Q: An arginine on a helix, next to a long loop, marks the binding site on this LysR substrate binding domain from Eubacteriales. The binder is a nanobody, numbered sequentially along its chain.

Target: MLGEDSLALGFVCGDYEGAVNKVLVKQDKAYIVSKYTIDIDKLLQMQRIDYKSNYKSIEILNKCRNERYKENQHKGMFSGYIDFAWKLIDKGLGYTTCFLADEFKNKYNLELYSLLDSRGKNITRNTWFIYSKTKKFNKIEEEFIKFIQDKMISI

Starting nanobody: QVQLVESGGGLVQAGGSLRLSCAASGSVSIKYYAGWYRQAPGKQREVVATSFSGGNTNYADSVKGRFTISRDNDKNTVDLQMNNLKPEDTADYYCRANNGLIRGGDSDYWGQGTQVTVSS

Co-folded model of the target and the binder:
Amino acid sequence: MLGEDSLALGFVCGDYEGAVNKVLVKQDKAYIVSKYTIDIDKLLQMQRIDYKSNYKSIEILNKCRNERYKENQHKGMFSGYIDFAWKLIDKGLGYTTCFLADEFKNKYNLELYSLLDSRGKNITRNTWFIYSKTKKFNKIEEEFIKFIQDKMISI
Amino acid sequence: QVQLVESGGGLVQAGGSLRLSCAASGSVSIKYYAGWYRQAPGKQREVVATSFSGGNTNYADSVKGRFTISRDNDKNTVDLQMNNLKPEDTADYYCRANNGLIRGGDSDYWGQGTQVTVSS
Repeated sequence: MLGEDSLALGFVCGDYEGAVNKVLVKQDKAYIVSKYTIDIDKLLQMQRIDYKSNYKSIEILNKCRNERYKENQHKGMFSGYIDFAWKLIDKGLGYTTCFLADEFKNKYNLELYSLLDSRGKNITRNTWFIYSKTKKFNKIEEEFIKFIQDKMISI
Repeated sequence: QVQLVESGGGLVQAGGSLRLSCAASGSVSIKYYAGWYRQAPGKQREVVATSFSGGNTNYADSVKGRFTISRDNDKNTVDLQMNNLKPEDTADYYCRANNGLIRGGDSDYWGQGTQVTVSS
């Protein structure tokens, strides 16, 4: 059970319940990535390239795919790490879906397509900085909190 | 010149119907994602209806059963049939298209809007 005073400050992905202040630190948007311009209506006819990812990212992307495309299984080339997936895509061997940060550099000059939810907003994966509303922080901790707040405002 | 052009707005009595049409031209495509949004005076713009490739459509709860979104990929148009209109449907209506493809940051396009006024 979260909610006891064991967590003073930290970074979390997704929702956190508790008496904390939250600062959005990072928001990654989901994209379809391919070598060539694709016909979005024919995406299910293309080879999907999968890669090792964390459970939360897999869950979000699978939900989007199932709701939009009614795809219930991949035709599966597992590349291992995402870097290898990008190389295979650059060779024209398929497409993938992944989260990308705003500062991402598209070094292979690949085609990116936004994934959108039912309201037309980008599908995202959020990282929050959280800190207790009730605990007293020492000077170093207070300066760290302020640094995070100031850095996120400038973005 | 990239453009979305709405038409079909106007004044209508409560209980009446209007059909809005949105025509996309140039490099703008309605094929991936298109939607109708509205903004009443003093309120934030809200989604009314959306249409994705593959036929998925979604509606705001306030318009379900009264409004129908439809598209014509050949004409590159997306329409909104509005039936049983109510005074609370009064707003500027905007067409949005997102072709998905990121080229120099551009993928999302908005029309200029068309006014709908529903009199009681």

Where do the answers come from?

A: All structures and binding outcomes here are computed by a structure prediction model, not measured. Each design adds mutations to the template, the best nanobody so far.

Q: What does R96Y do in CDR3?

A: It is predicted to impair binding. Arginine lies against target G120 and hydrogen-bonds to its backbone, whereas tyrosine only grazes it. The rigid ring probably cannot reproduce arginine's flexible reach.

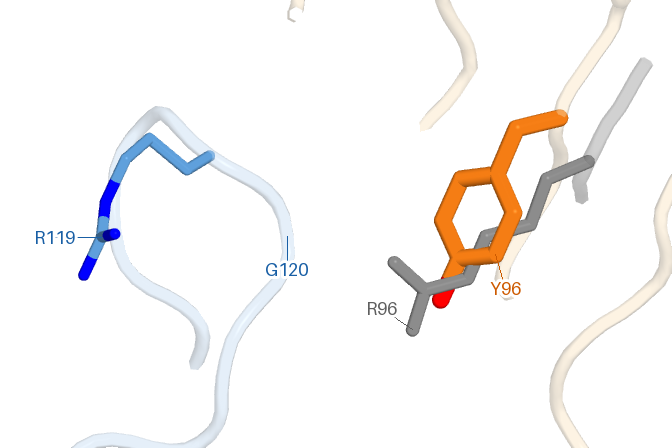
R96Y near target R119 and G120, with the old side chain gray, the new one orange and target residues blue. Throughout, dashed lines are the polar contacts of just the one model drawn; a bond that most other predictions lack is treated as absent in the text.

Q: And K31R in CDR1?

A: Predicted binding is essentially unchanged. Either positive side chain forms salt bridges with target D39 and D41. The template keeps lysine.

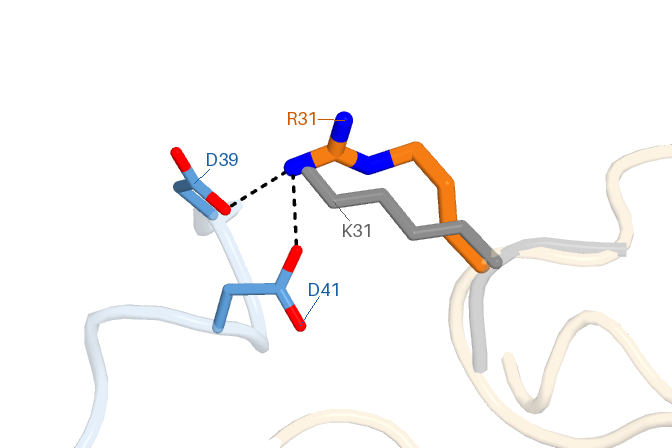
K31R beside target D39 and D41.

Q: What about N56Y/S107N?

A: The modelled interface improves, and this becomes the template. In CDR2, Y56 trades a hydrogen bond to the target's E67 backbone for packing against E67, R68 and S118. In CDR3, N107 bonds to target S114, where serine had no steady contact. Broader coverage, the new bond or both may help.

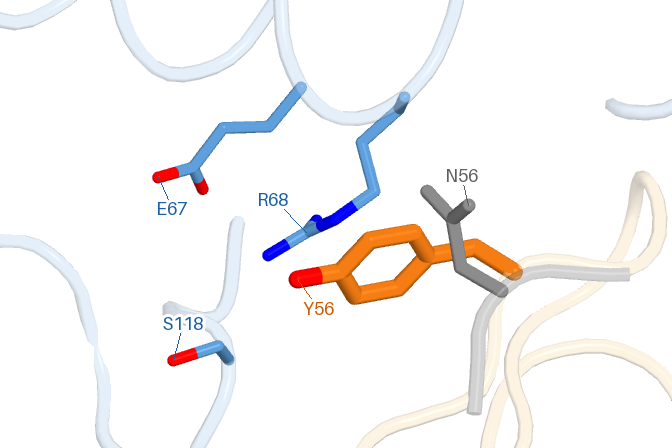
N56Y with target E67, R68 and S118.

Q: Next is F52L/G100Q, in CDR2 and CDR3.

A: This is predicted to destabilize the complex severely. In the template, F52 rests on target R68, L116 and S118, and G100 pairs backbone to backbone with target S114. The mutant has no reliable modelled placement, so its contacts cannot explain the loss.

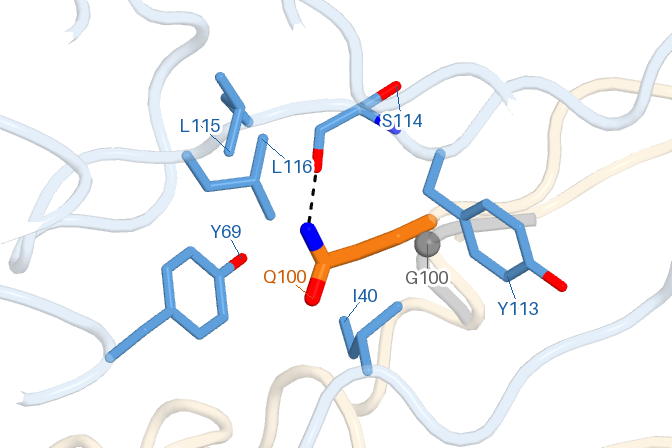
G100Q near target Y113, S114 and L115.

Q: How does F52Y/S53L fare?

A: The modelled interface deteriorates. Y52 retains the ring contacts and adds hydrogen bonds to the target backbone at D117 and S118, while L53 touches target Y69 as well as I40. But binder T50 loses its packing on target R119, and binder Y56 leaves S118. The extra bulk may displace neighbors within CDR2.

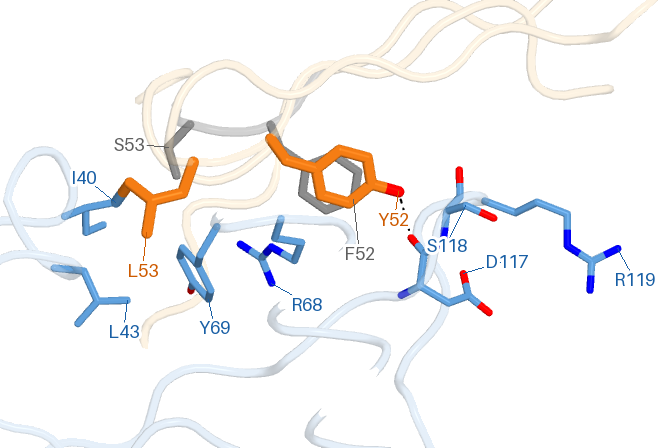
F52Y/S53L among target I40, R68, Y69, D117 and S118.

Q: And F52W/L101R?

A: The pair is predicted to impair binding. Tryptophan still covers target R68 and L116 but exchanges S118 for D117. In CDR3, R101 turns leucine's packing on target E111 into a salt bridge and stays against Y113. Binder T50 and Y56 lose the same contacts again, possibly because of the larger ring.

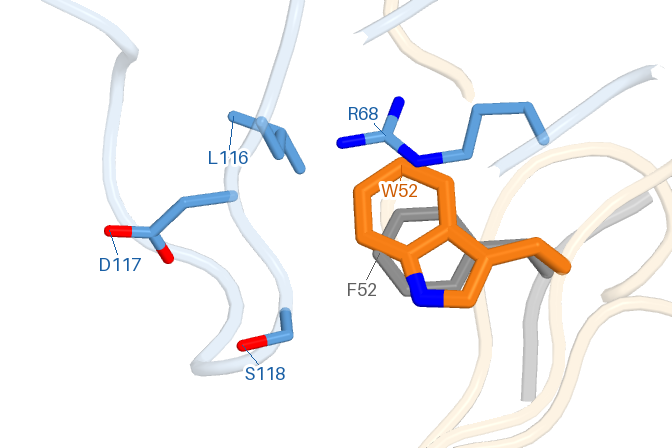
F52W with target R68, L116, D117 and S118.

Q: What happens with Y33F in CDR1?

A: It is predicted to stabilize the complex and is carried forward. Both rings sit on target L116 and G120, while binder Y32 gains packing on target Y113 and binder R96 on G120. The hydroxyl had no target hydrogen bond, so removing it may let the loops settle closer.

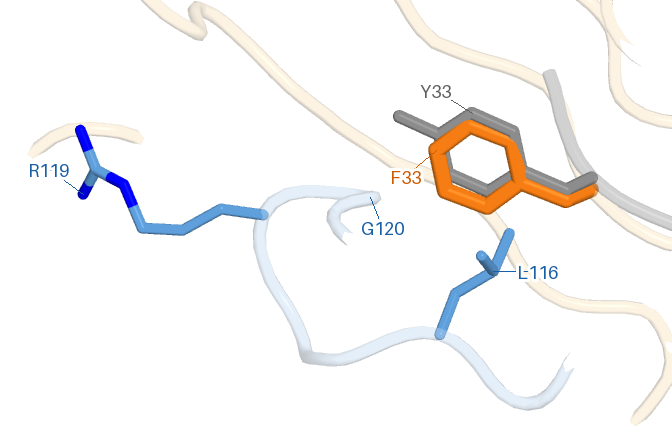
Y33F beside target L116 and G120.

Q: What about F52K/N58S in CDR2?

A: The modelled interface deteriorates sharply. Lysine bonds to the target's L116 backbone but gives up the ring's packing and brings a positive charge near target R68, a likely repulsion. The shorter S58 hardly reaches target S118, which asparagine lay against.

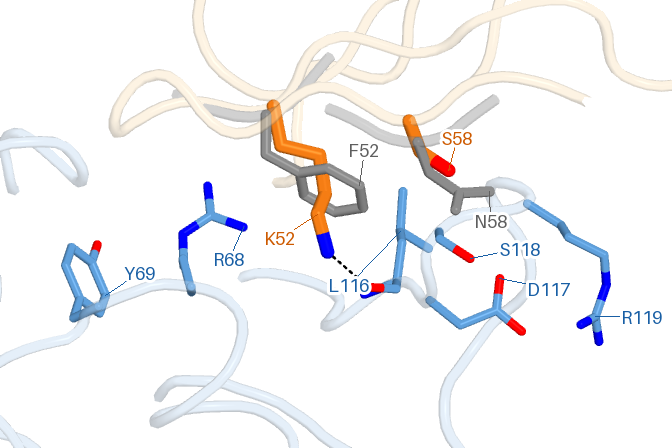
F52K/N58S near target R68, L116 and S118.

Q: And K31H/R103N?

A: Predicted binding stays about level, so the template stands. H31 hydrogen-bonds to target D41, whereas K31 has no steady contact in this template. In CDR3, N103 loses arginine's bond to target T37 and only brushes E111 and L112. The effects may cancel, or both may be small.

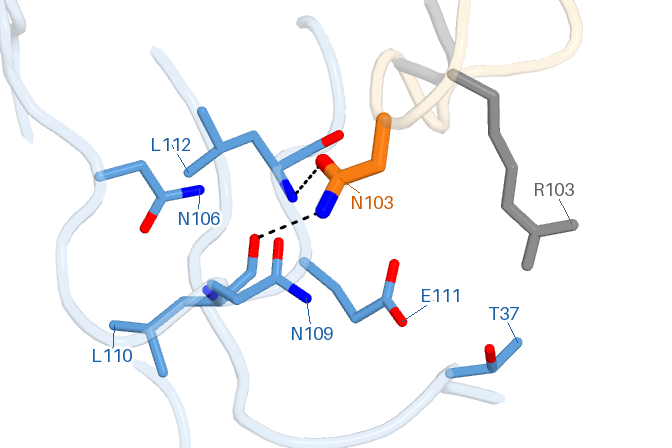
R103N near target T37, E111 and L112.

Q: What does T50I do in CDR2?

A: It is predicted to destabilize the complex. Isoleucine packs against target S118 and R119 but cannot make threonine's hydrogen bond to the S118 backbone. Binder N58 picks up such a bond, yet framework Y37 and V47 lose their contacts with target R119. A small polar residue seems to suit this loop better.

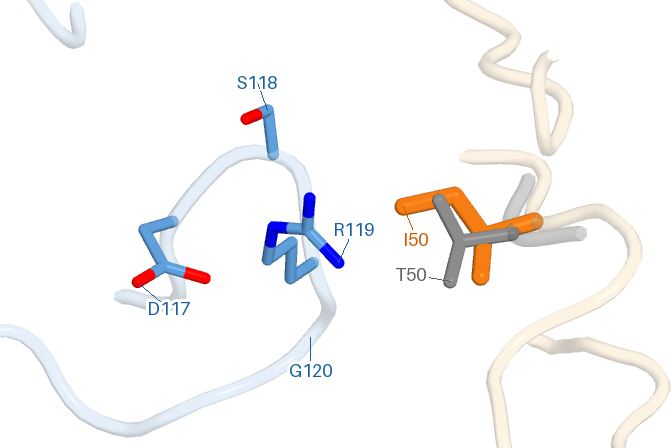
T50I beside target S118 and R119.

Q: Next is G54S/I102L.

A: The modelled interface improves, giving a new template. Glycine in CDR2 scarcely met the target, whereas S54 bonds to the target's R68 backbone and lies against Y69 and K70. In CDR3, L102 keeps the backbone pairing with target L112 and packs on it as well as on target Y31. Both plausibly fill spare room, though their shares cannot be separated.

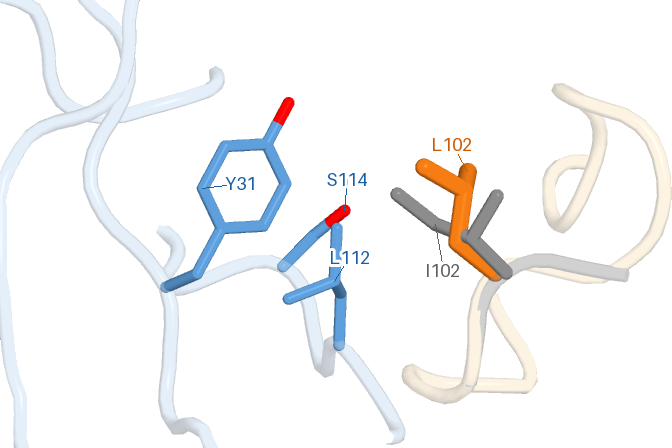
I102L with target Y31 and L112.

Q: And G100S?

A: The mutation is predicted to impair binding. Serine preserves the backbone bond to target S114 and adds contact with Y113, so the contacts do not explain the result. Glycine may permit a loop shape that a side chain strains.

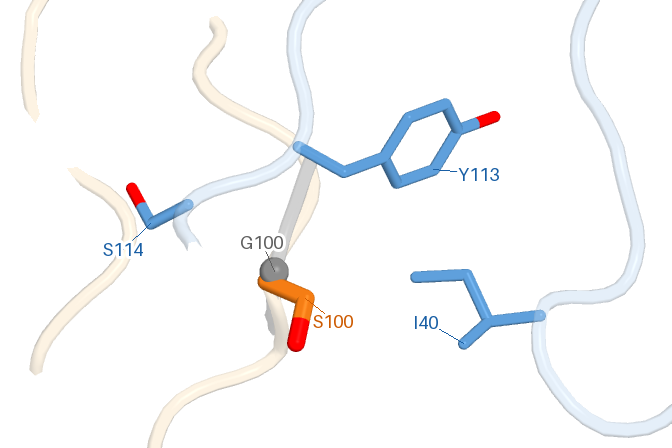
G100S beside target Y113 and S114.

Q: How about Y32L/G100L?

A: The modelled interface deteriorates greatly. In CDR1, Y32 packs on target I40, Y69 and Y113 and hydrogen-bonds to Y69 and the S114 backbone. Leucine retains only the I40 and Y69 packing. L100 touches target Y113, but the backbone pairings of binder 100 and 102 with the target strand both disappear, suggesting that CDR3 slips out of position.

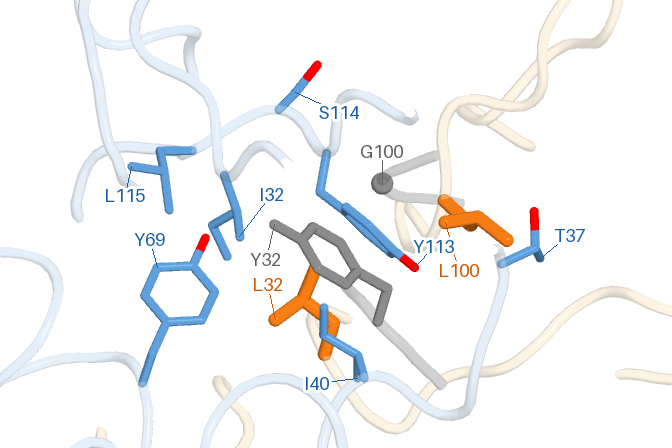
Y32L/G100L among target I40, Y69, Y113 and S114.

Q: What of Y32D/Y56N?

A: It is predicted to destabilize the complex heavily. Aspartate barely reaches target I40 and Y69, and N56 returns to a lone bond with the target's E67 backbone. Two broad rings are gone, and a charge is probably ill suited to the largely nonpolar patch Y32 occupied.

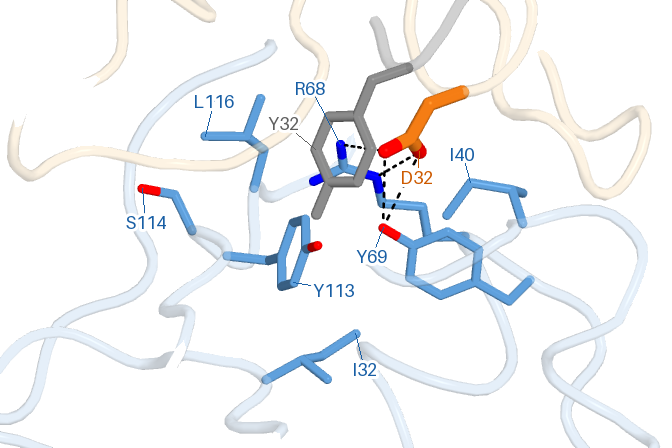
Y32D near target I40, Y69 and Y113.

Q: And F52Q/L101I?

A: The modelled interface deteriorates. Glutamine bonds to the target backbone at L116 and D117 but loses the ring's packing on R68, Y69, L116 and S118. I101 keeps target Y113 and loses E111. The polar bonds apparently do not repay the lost packing.

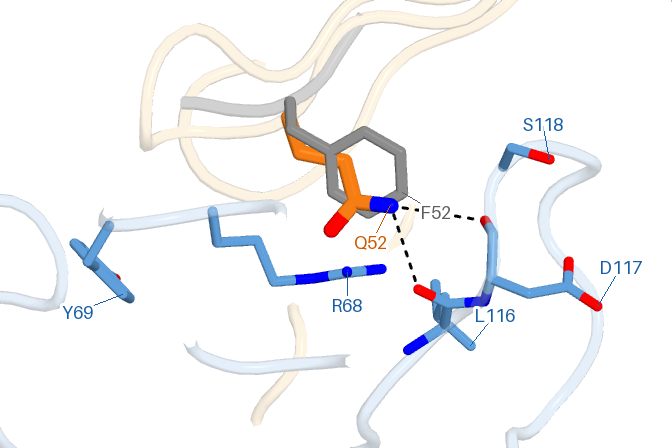
F52Q with target R68, Y69, L116 and D117.

Q: What does Y56N/L102T do?

A: Together they are predicted to impair binding. N56 still touches target E67 and R68 but not S118. T102 keeps leucine's contacts and adds a bond to the target's L112 backbone, while binder S53 and N107 lose their bonds to target D41 and S114. Smaller side chains may cover both patches less well.

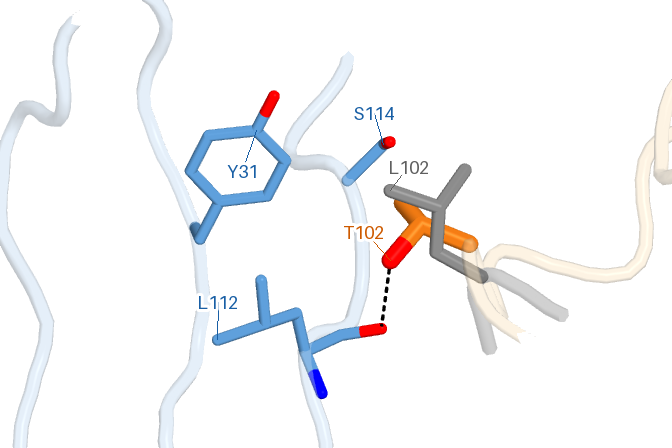
L102T beside target Y31 and L112.

Q: Which design comes out best?

A: The one carrying Y33F/G54S/N56Y/I102L/S107N. It is predicted to bind far better than the start, with a confidently modelled interface.

Final nanobody: QVQLVESGGGLVQAGGSLRLSCAASGSVSIKYFAGWYRQAPGKQREVVATSFSSGYTNYADSVKGRFTISRDNDKNTVDLQMNNLKPEDTADYYCRANNGLLRGGDNDYWGQGTQVTVSS

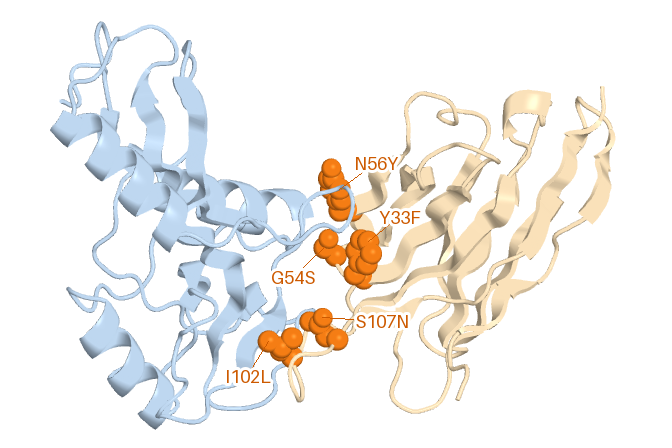
The final complex, with the target pale blue, the binder pale orange and side chains that differ from the start as orange spheres.

Q: What does this target want from a binder?

A: The predictions favor aromatic rings at the center: binder Y32 against target I40, Y69 and Y113, F33 on L116 and G120, and F52 and Y56 around R68 and S118. Phenylalanine beats tyrosine at 33 in isolation. The case for the other rings rests on paired mutations, though every design that replaces F52 fares worse.

They also favor binder side chains that bond to the target's exposed backbone: T50 to S118, S54 to R68 and R96 to G120. CDR3 should pair with the target strand through G100 and a nonpolar residue such as L102, with N107 reaching target S114. Binder positions 31 and 103 appear more tolerant.

The predictions argue against a side chain at binder 100, nonpolar bulk at 50, tyrosine at 96 and, less directly, positive charge beside target R68. Extra hydrogen bonds or salt bridges offer no assurance of better predicted binding when the surrounding packing is lost.